# Design review: a nanobody against a Fibrobacter NifX-family protein

The target is a predicted Fe-Mo cluster-binding protein of the NifX family, from Fibrobacter.

Target sequence: MAKYRVAVATNDGENVNVHFGHAAAFDVYEVDEESGKFEKVEVRVKPEHCDGTCGDGACGQRDVERSSMFSAAKNLADLDYVLCSQLGPQAVQALTRFNVRAFDIALPIAEAIAKINVYRKKIAERTQRLKGLQDK

Starting nanobody: DVQLVESGGGLVQAGGSLRLSCAASGFTIFQTTLYWGRQAPGKGREWVSGILGFEGPTYYADSVKGRFTISRDNAKNTLYLQMNNLKPEDTALYYCAREDLFGDDSVYWGQGTQVTVSS

Predicted structure:
Amino acid sequence: MAKYRVAVATNDGENVNVHFGHAAAFDVYEVDEESGKFEKVEVRVKPEHCDGTCGDGACGQRDVERSSMFSAAKNLADLDYVLCSQLGPQAVQALTRFNVRAFDIALPIAEAIAKINVYRKKIAERTQRLKGLQDK
Amino acid sequence: DVQLVESGGGLVQAGGSLRLSCAASGFTIFQTTLYWGRQAPGKGREWVSGILGFEGPTYYADSVKGRFTISRDNAKNTLYLQMNNLKPEDTALYYCAREDLFGDDSVYWGQGTQVTVSS
């Protein structure tokens, strides 16, 4: 069975409604790709930022934000997707560095997961069509 | 508001090079599906190259494979097409497009930038 995992930035456990950079934790869901069934399997707490390697009070505002964003993104790098209500430029940079796939969306979690399932089918369909054109 | 603005076109001799840019605003190109297309005078639109999603593969029409390279810079929110060893048959209006596969499948096209390759 094909399954994937998605982290959700949520403050109520029902809606995708938290900005990536403001999330203290992420609800992690495991989704069965064929059936679309999903279940919450973990709450993943954001790691402490600036763990002393930032030079012990030498962290500037920008350095603190970048370190916090990179630590949060690294902590999610083993997951397939992240859902949050907003993505800022620093979040995009951090997610890109760790190859984390993220979507900004403001919907109930069930609806957002359903959109990921549709998205995965569309990507597969586009990929097959384009491979057919290239192979000819 | 969604906006795609192409630039970098112009007149170039056969064998030359150009780099096209497509600056995006009103959305983040991170994780989007992006394309370059072209239309020669009196002809229909032709796919040139594309990137599918965040880590998606790049692909190229056979007529440009090995000569053109698609890339993007997420920090600048900009898509590029490096065109090398240009030929007169590459003369066309070049445009970029975004396809929203996560959203409503809408396709948004830029207005285009003209590339003219002289013999």

The target site runs from Leu87 and Val92, across a strand carrying Ala102 and Phe103, to a helical stretch where basic Lys115, Lys122 and Arg126 sit among Tyr119, Ile123 and Leu130. Numbering is sequential along each chain and follows no antibody scheme.

Every structure and effect on binding described here is computed rather than measured.

## 1. F54R

The F54R variant is predicted to bind far more weakly than the starting design, which remains the current lead. In CDR2, Phe54 rests against target Thr96, Asn99 and Arg101. Arginine may be repelled by Arg101, but the variant cannot be placed reliably, so its contacts are unknown.

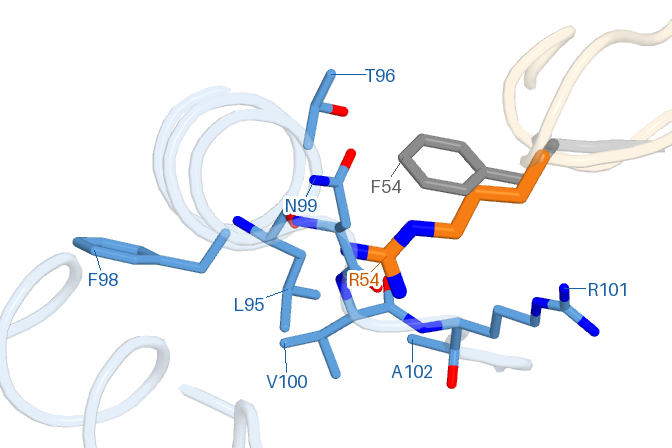
F54R laid onto the earlier pose, with the old side chain gray, the new one orange and target residues, including Thr96, Asn99 and Arg101, blue. These views use one predicted model apiece and draw its polar contacts as dashes; a bond that most other predictions lack is treated as absent in the text.

## 2. G53S+T58Y

In silico, G53S+T58Y should raise affinity, and both mutations are carried forward. These CDR2 positions previously only graze the target. Now Ser53 hydrogen-bonds to target Tyr119, Tyr58 meets target Leu130, and binder Phe54 reaches target Phe103 and Tyr119. Either mutation could account for the gain.

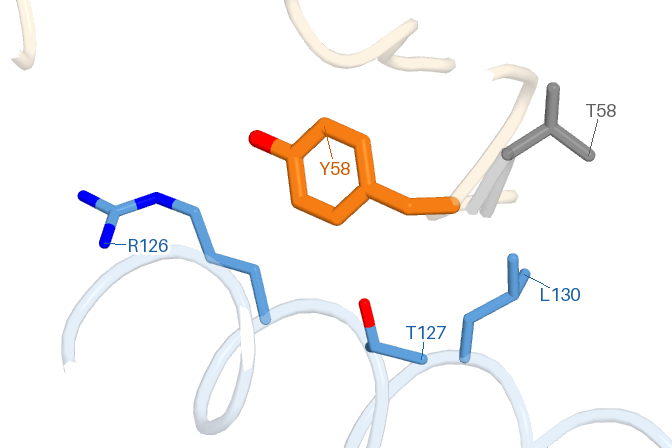
T58Y near target Arg126, Thr127 and Leu130, with the old binder laid onto the new pose.

## 3. Q31H+L52Y

When Q31H+L52Y is applied, predicted binding stays about the same, and the current lead stands. In CDR1, His31 trades glutamine's hydrogen bond to the target Ala102 backbone for contact with Arg101. In CDR2, Tyr52 meets target Arg126 and Leu130 instead of Ile123. The pose shifts and binder Ser53 loses its hydrogen bond, so gains and losses may cancel.

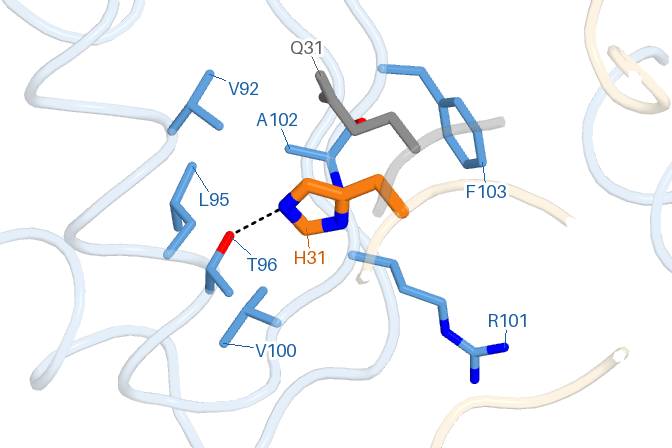
Q31H beside target Arg101, Ala102 and Phe103.

## 4. E55Y+L101D

The E55Y+L101D variant roughly keeps the current lead's predicted strength and is not adopted. In CDR2, Tyr55 exchanges a salt bridge to target Arg101 for packing there and a hydrogen bond to the Val100 backbone. In CDR3, Asp101 gives up leucine's contacts with target Lys122 but pairs with Arg126, plausibly compensating.

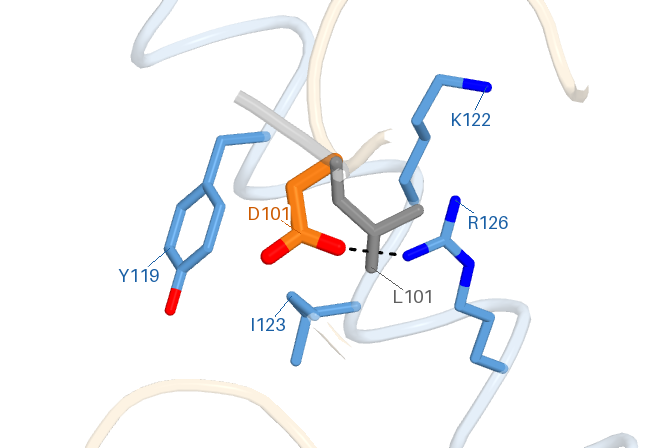
L101D among target Tyr119, Lys122, Ile123 and Arg126.

## 5. T28Y

In silico, T28Y should raise affinity greatly, and it joins the current lead. Thr28 in CDR1 hardly reaches target Val92, whereas tyrosine lies against it and hydrogen-bonds to the target Leu87 backbone. A long ring with a polar tip appears to suit this nonpolar patch beside an accessible backbone.

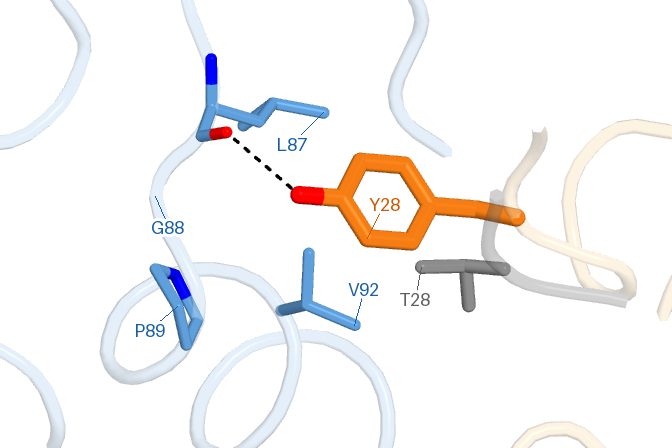
T28Y beside target Leu87, Gly88, Pro89 and Val92.

## 6. Y28V

With Y28V, modelled binding weakens sharply, so Tyr28 stays. Valine still touches target Val92 but cannot hydrogen-bond to Leu87. Nonpolar contact alone seems insufficient without tyrosine's reach and hydroxyl.

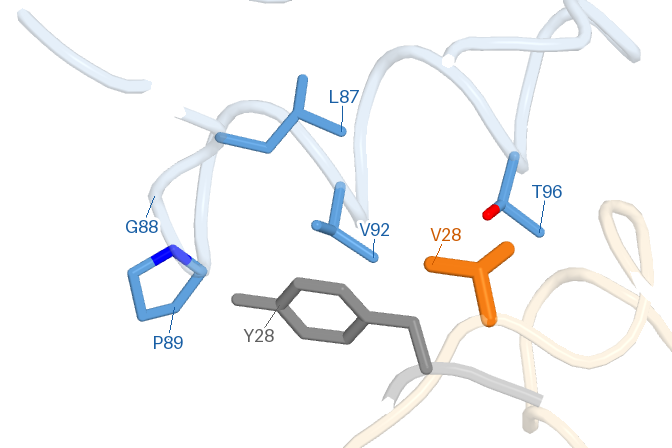
Y28V near target Leu87, Val92 and Thr96.

## 7. L52Y

The L52Y variant loses much of the current lead's predicted strength and is dropped. Both side chains contact target Arg126, Thr127 and Leu130, but binder Tyr28 and Gln31 lose hydrogen bonds to target Leu87 and Asp104. The bulkier ring may displace CDR1, which could matter less in round 3, where Tyr28 is absent.

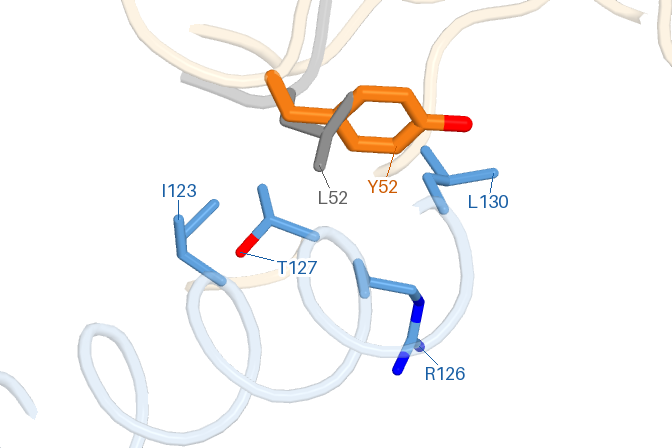
L52Y against target Ile123, Arg126, Thr127 and Leu130.

## 8. L101P

L101P is expected to lower affinity and is not kept. Binder Leu101 lies along target Tyr119, Lys122, Ile123 and Arg126, with a backbone hydrogen bond to Lys122. Proline touches only target Phe103 and Tyr119, and its constrained backbone may reshape CDR3.

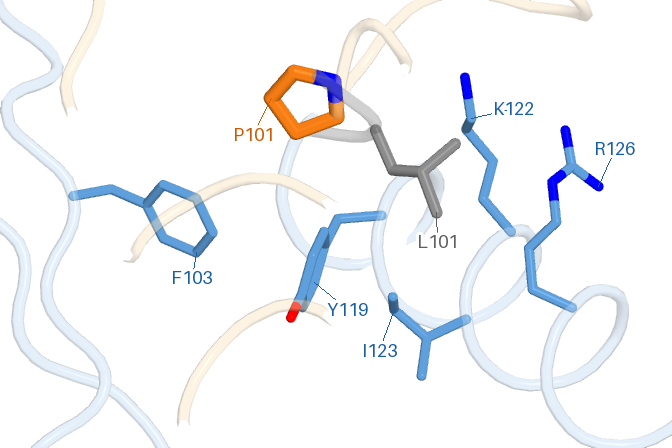
L101P near target Phe103, Tyr119 and Lys122.

## 9. Y58T+V107I

When Y58T+V107I is applied, predicted binding strengthens, and this variant becomes the current lead. Tyr58 has no stable target contact by now, and the restored threonine only brushes target Gln134. CDR3 position 107 makes no lasting contact before or after. Binder Tyr28 and Phe30 gain packing against target Leu87, but the mutated residues' own contacts do not explain the improvement.

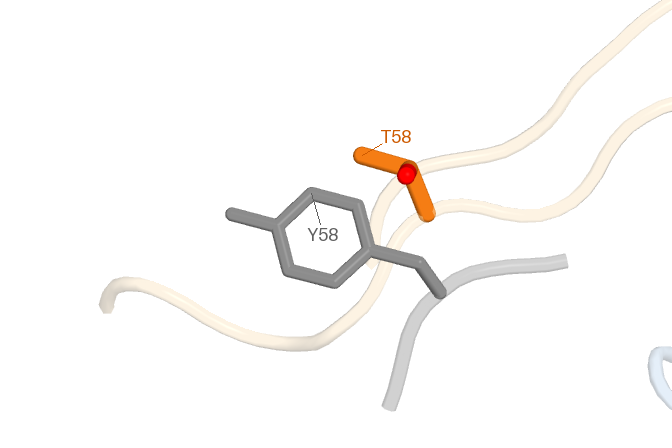
Y58T, with no target residue close enough to be drawn.

## 10. E55S+L101A

The E55S+L101A variant about matches the current lead in computed strength and is set aside. Ser55 hydrogen-bonds to target Asn99, which glutamate merely touches. Of leucine's partners on the target helix, Ala101 retains only Tyr119. New bonds, including one from binder Thr33 to target Arg126, may offset the lost packing.

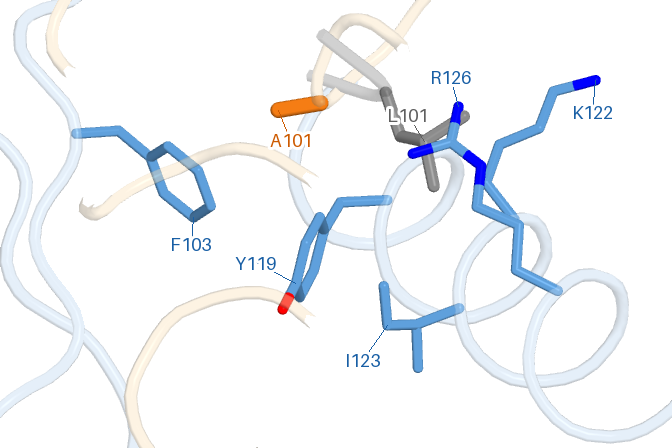
L101A near target Tyr119, Lys122, Ile123 and Arg126.

## 11. E99Q

In silico, E99Q should lower affinity, so CDR3 keeps Glu99. Its salt bridge with target Arg126 becomes a hydrogen bond. Because glutamine is nearly the same size, the missing charge is the likely cause.

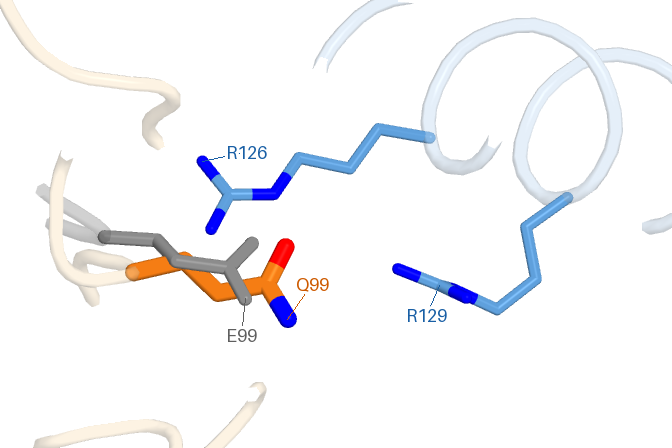
E99Q beside target Arg126 and Arg129.

## 12. F54L+Y59N

With F54L+Y59N, modelled binding weakens, and neither CDR2 mutation is kept. Leu54 loses the ring's contacts with target Ala102, Phe103 and Tyr119, settling against Asn99, Val100 and Arg101. Asn59 holds target Leu130 but loses Lys131 and Gln134. Either missing aromatic surface could be responsible.

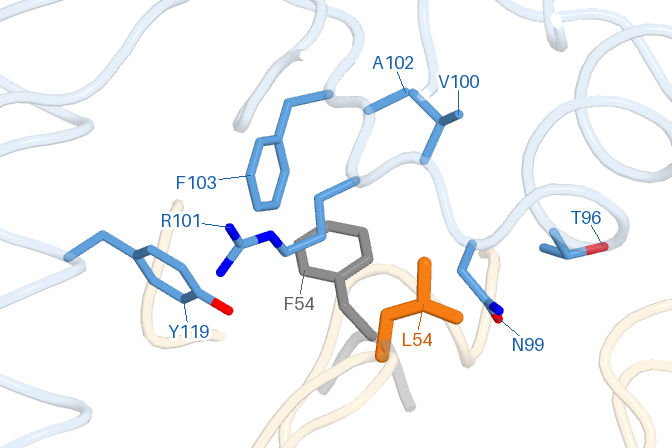
F54L near target Asn99, Arg101, Phe103 and Tyr119.

## 13. Y28T+L101P

The Y28T+L101P variant loses predicted strength against the current lead and is discarded. Thr28 gives up target Leu87 and Val92, while Pro101 keeps only target Tyr119. Both losses agree in direction with the single mutations, though the effects do not simply add.

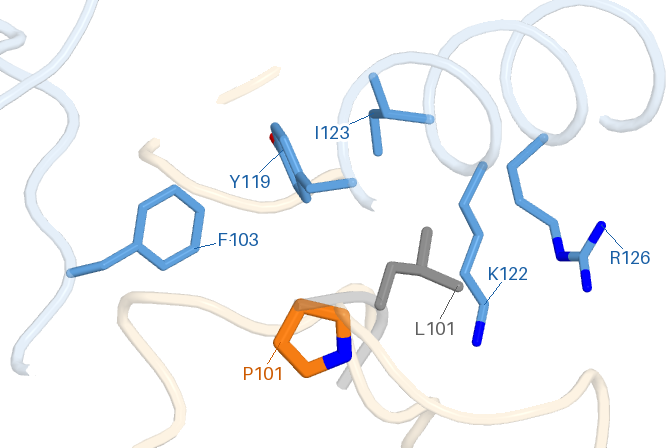
L101P beside target Tyr119, Ile123 and Arg126.

## 14. E99Y

E99Y is expected to reduce affinity, leaving the current lead unchanged. Tyrosine touches and hydrogen-bonds to target Arg126 but cannot form glutamate's salt bridge. As with glutamine, a neutral partner seems a poorer match for this arginine.

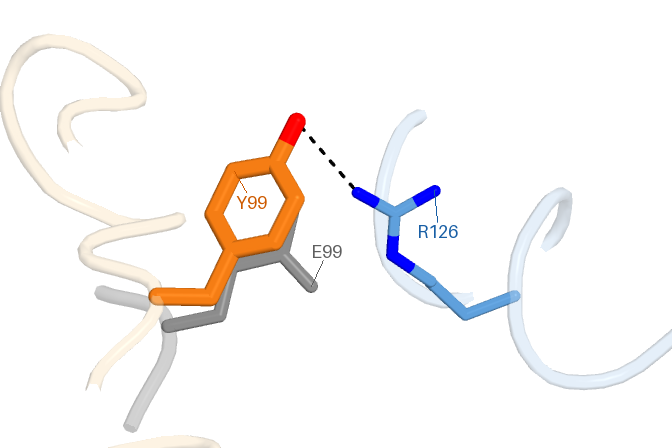
E99Y beside target Arg126.

## 15. F54Y

When F54Y is applied, computed binding weakens, so Phe54 stays. Tyrosine retains target Arg101 and Phe103 and hydrogen-bonds to the Ala102 backbone, but loses Tyr119. Accommodating the hydroxyl may draw the ring away from a better packing position.

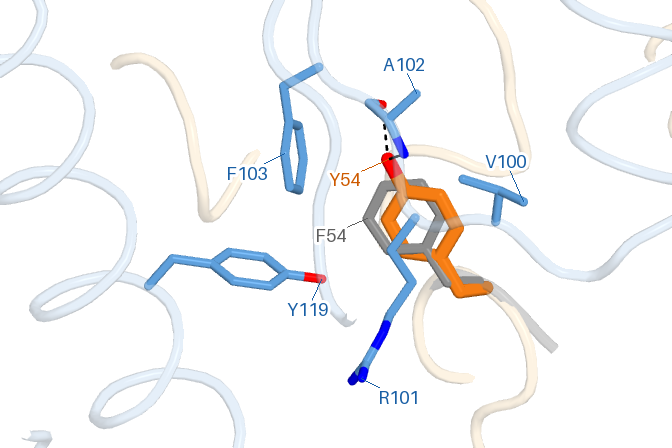
F54Y among target Arg101, Ala102, Phe103 and Tyr119.

## 16. S53V+F102V

The S53V+F102V variant falls below the current lead in predicted strength and is not adopted. Val53 replaces the hydrogen bond to target Tyr119 with nonpolar contact to Tyr119 and Ile123. In CDR3, the shorter Val102 loses target Ile116 and the backbone hydrogen bond to Lys115. The two effects cannot be separated.

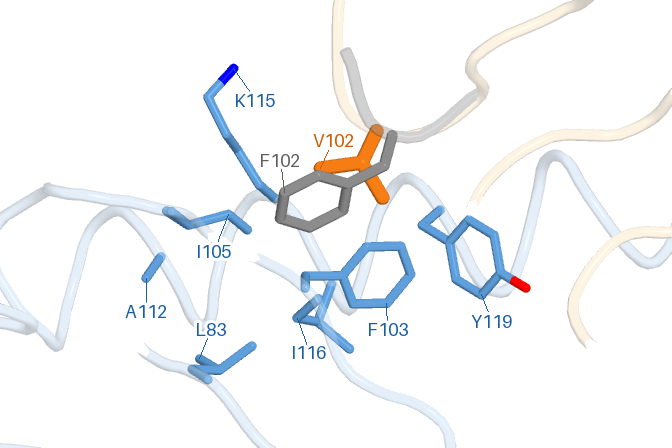
F102V among target Phe103, Ile105, Lys115, Ile116 and Tyr119.

## 17. Y28T+E99D

In silico, Y28T+E99D should lower affinity greatly, and the current lead stands. Thr28 again loses target Leu87 and Val92. Asp99 preserves the salt bridge to target Arg126 but not the packing against it. Losing tyrosine could explain much of the drop, so aspartate's own effect is uncertain.

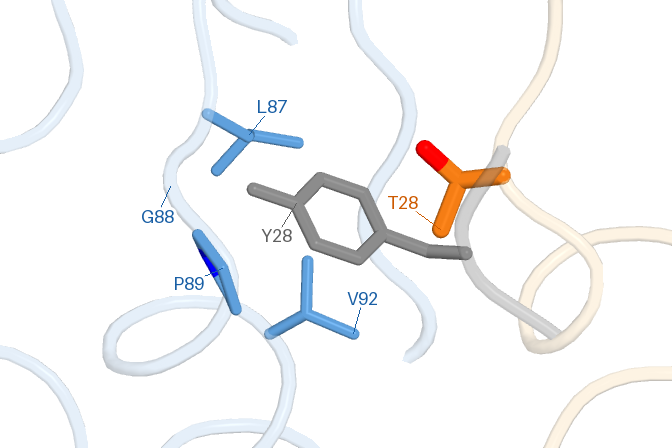
Y28T beside target Leu87, Gly88, Pro89 and Val92.

## The final design and what the target wants

The best design is the round 9 variant, which differs from the start by T28Y+G53S+V107I. It is predicted to bind far more strongly than the start, with a confidently modelled interface.

Final nanobody: DVQLVESGGGLVQAGGSLRLSCAASGFYIFQTTLYWGRQAPGKGREWVSGILSFEGPTYYADSVKGRFTISRDNAKNTLYLQMNNLKPEDTALYYCAREDLFGDDSIYWGQGTQVTVSS

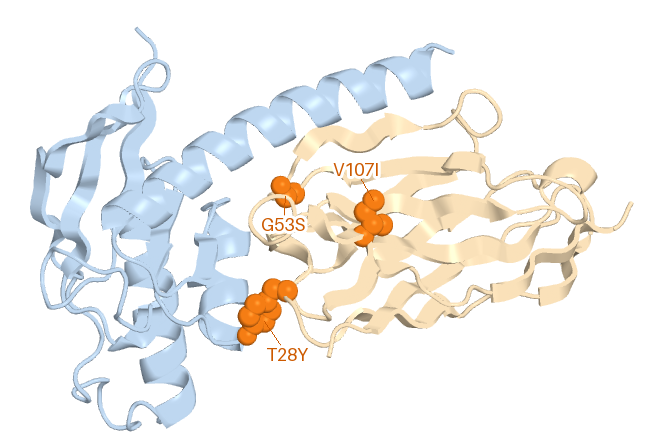
The final complex, with the target pale blue, the binder pale orange and side chains that differ from the start as orange spheres.

The predictions most clearly favor four binder residues. Tyr28 reaches the target Leu87 backbone, Leu52 fits against target Thr127 and Leu130, Phe54 spans target Arg101, Phe103 and Tyr119, and Glu99 offers a negative charge to target Arg126.

Other modelled contacts are worth preserving, though none is tested alone. Binder Ser53 hydrogen-bonds to target Tyr119, binder Tyr59 covers target Leu130, binder Phe102 sits among target Phe103, Ile105 and Ile116, and binder Asp105 pairs with target Lys122. Binder positions 55 and 101 appear more forgiving, at least when changed together.

On the binder, the predictions disfavor short side chains at 28, tyrosine at 52 alongside Tyr28, arginine or tyrosine at 54, neutral replacements at 99 and proline at 101.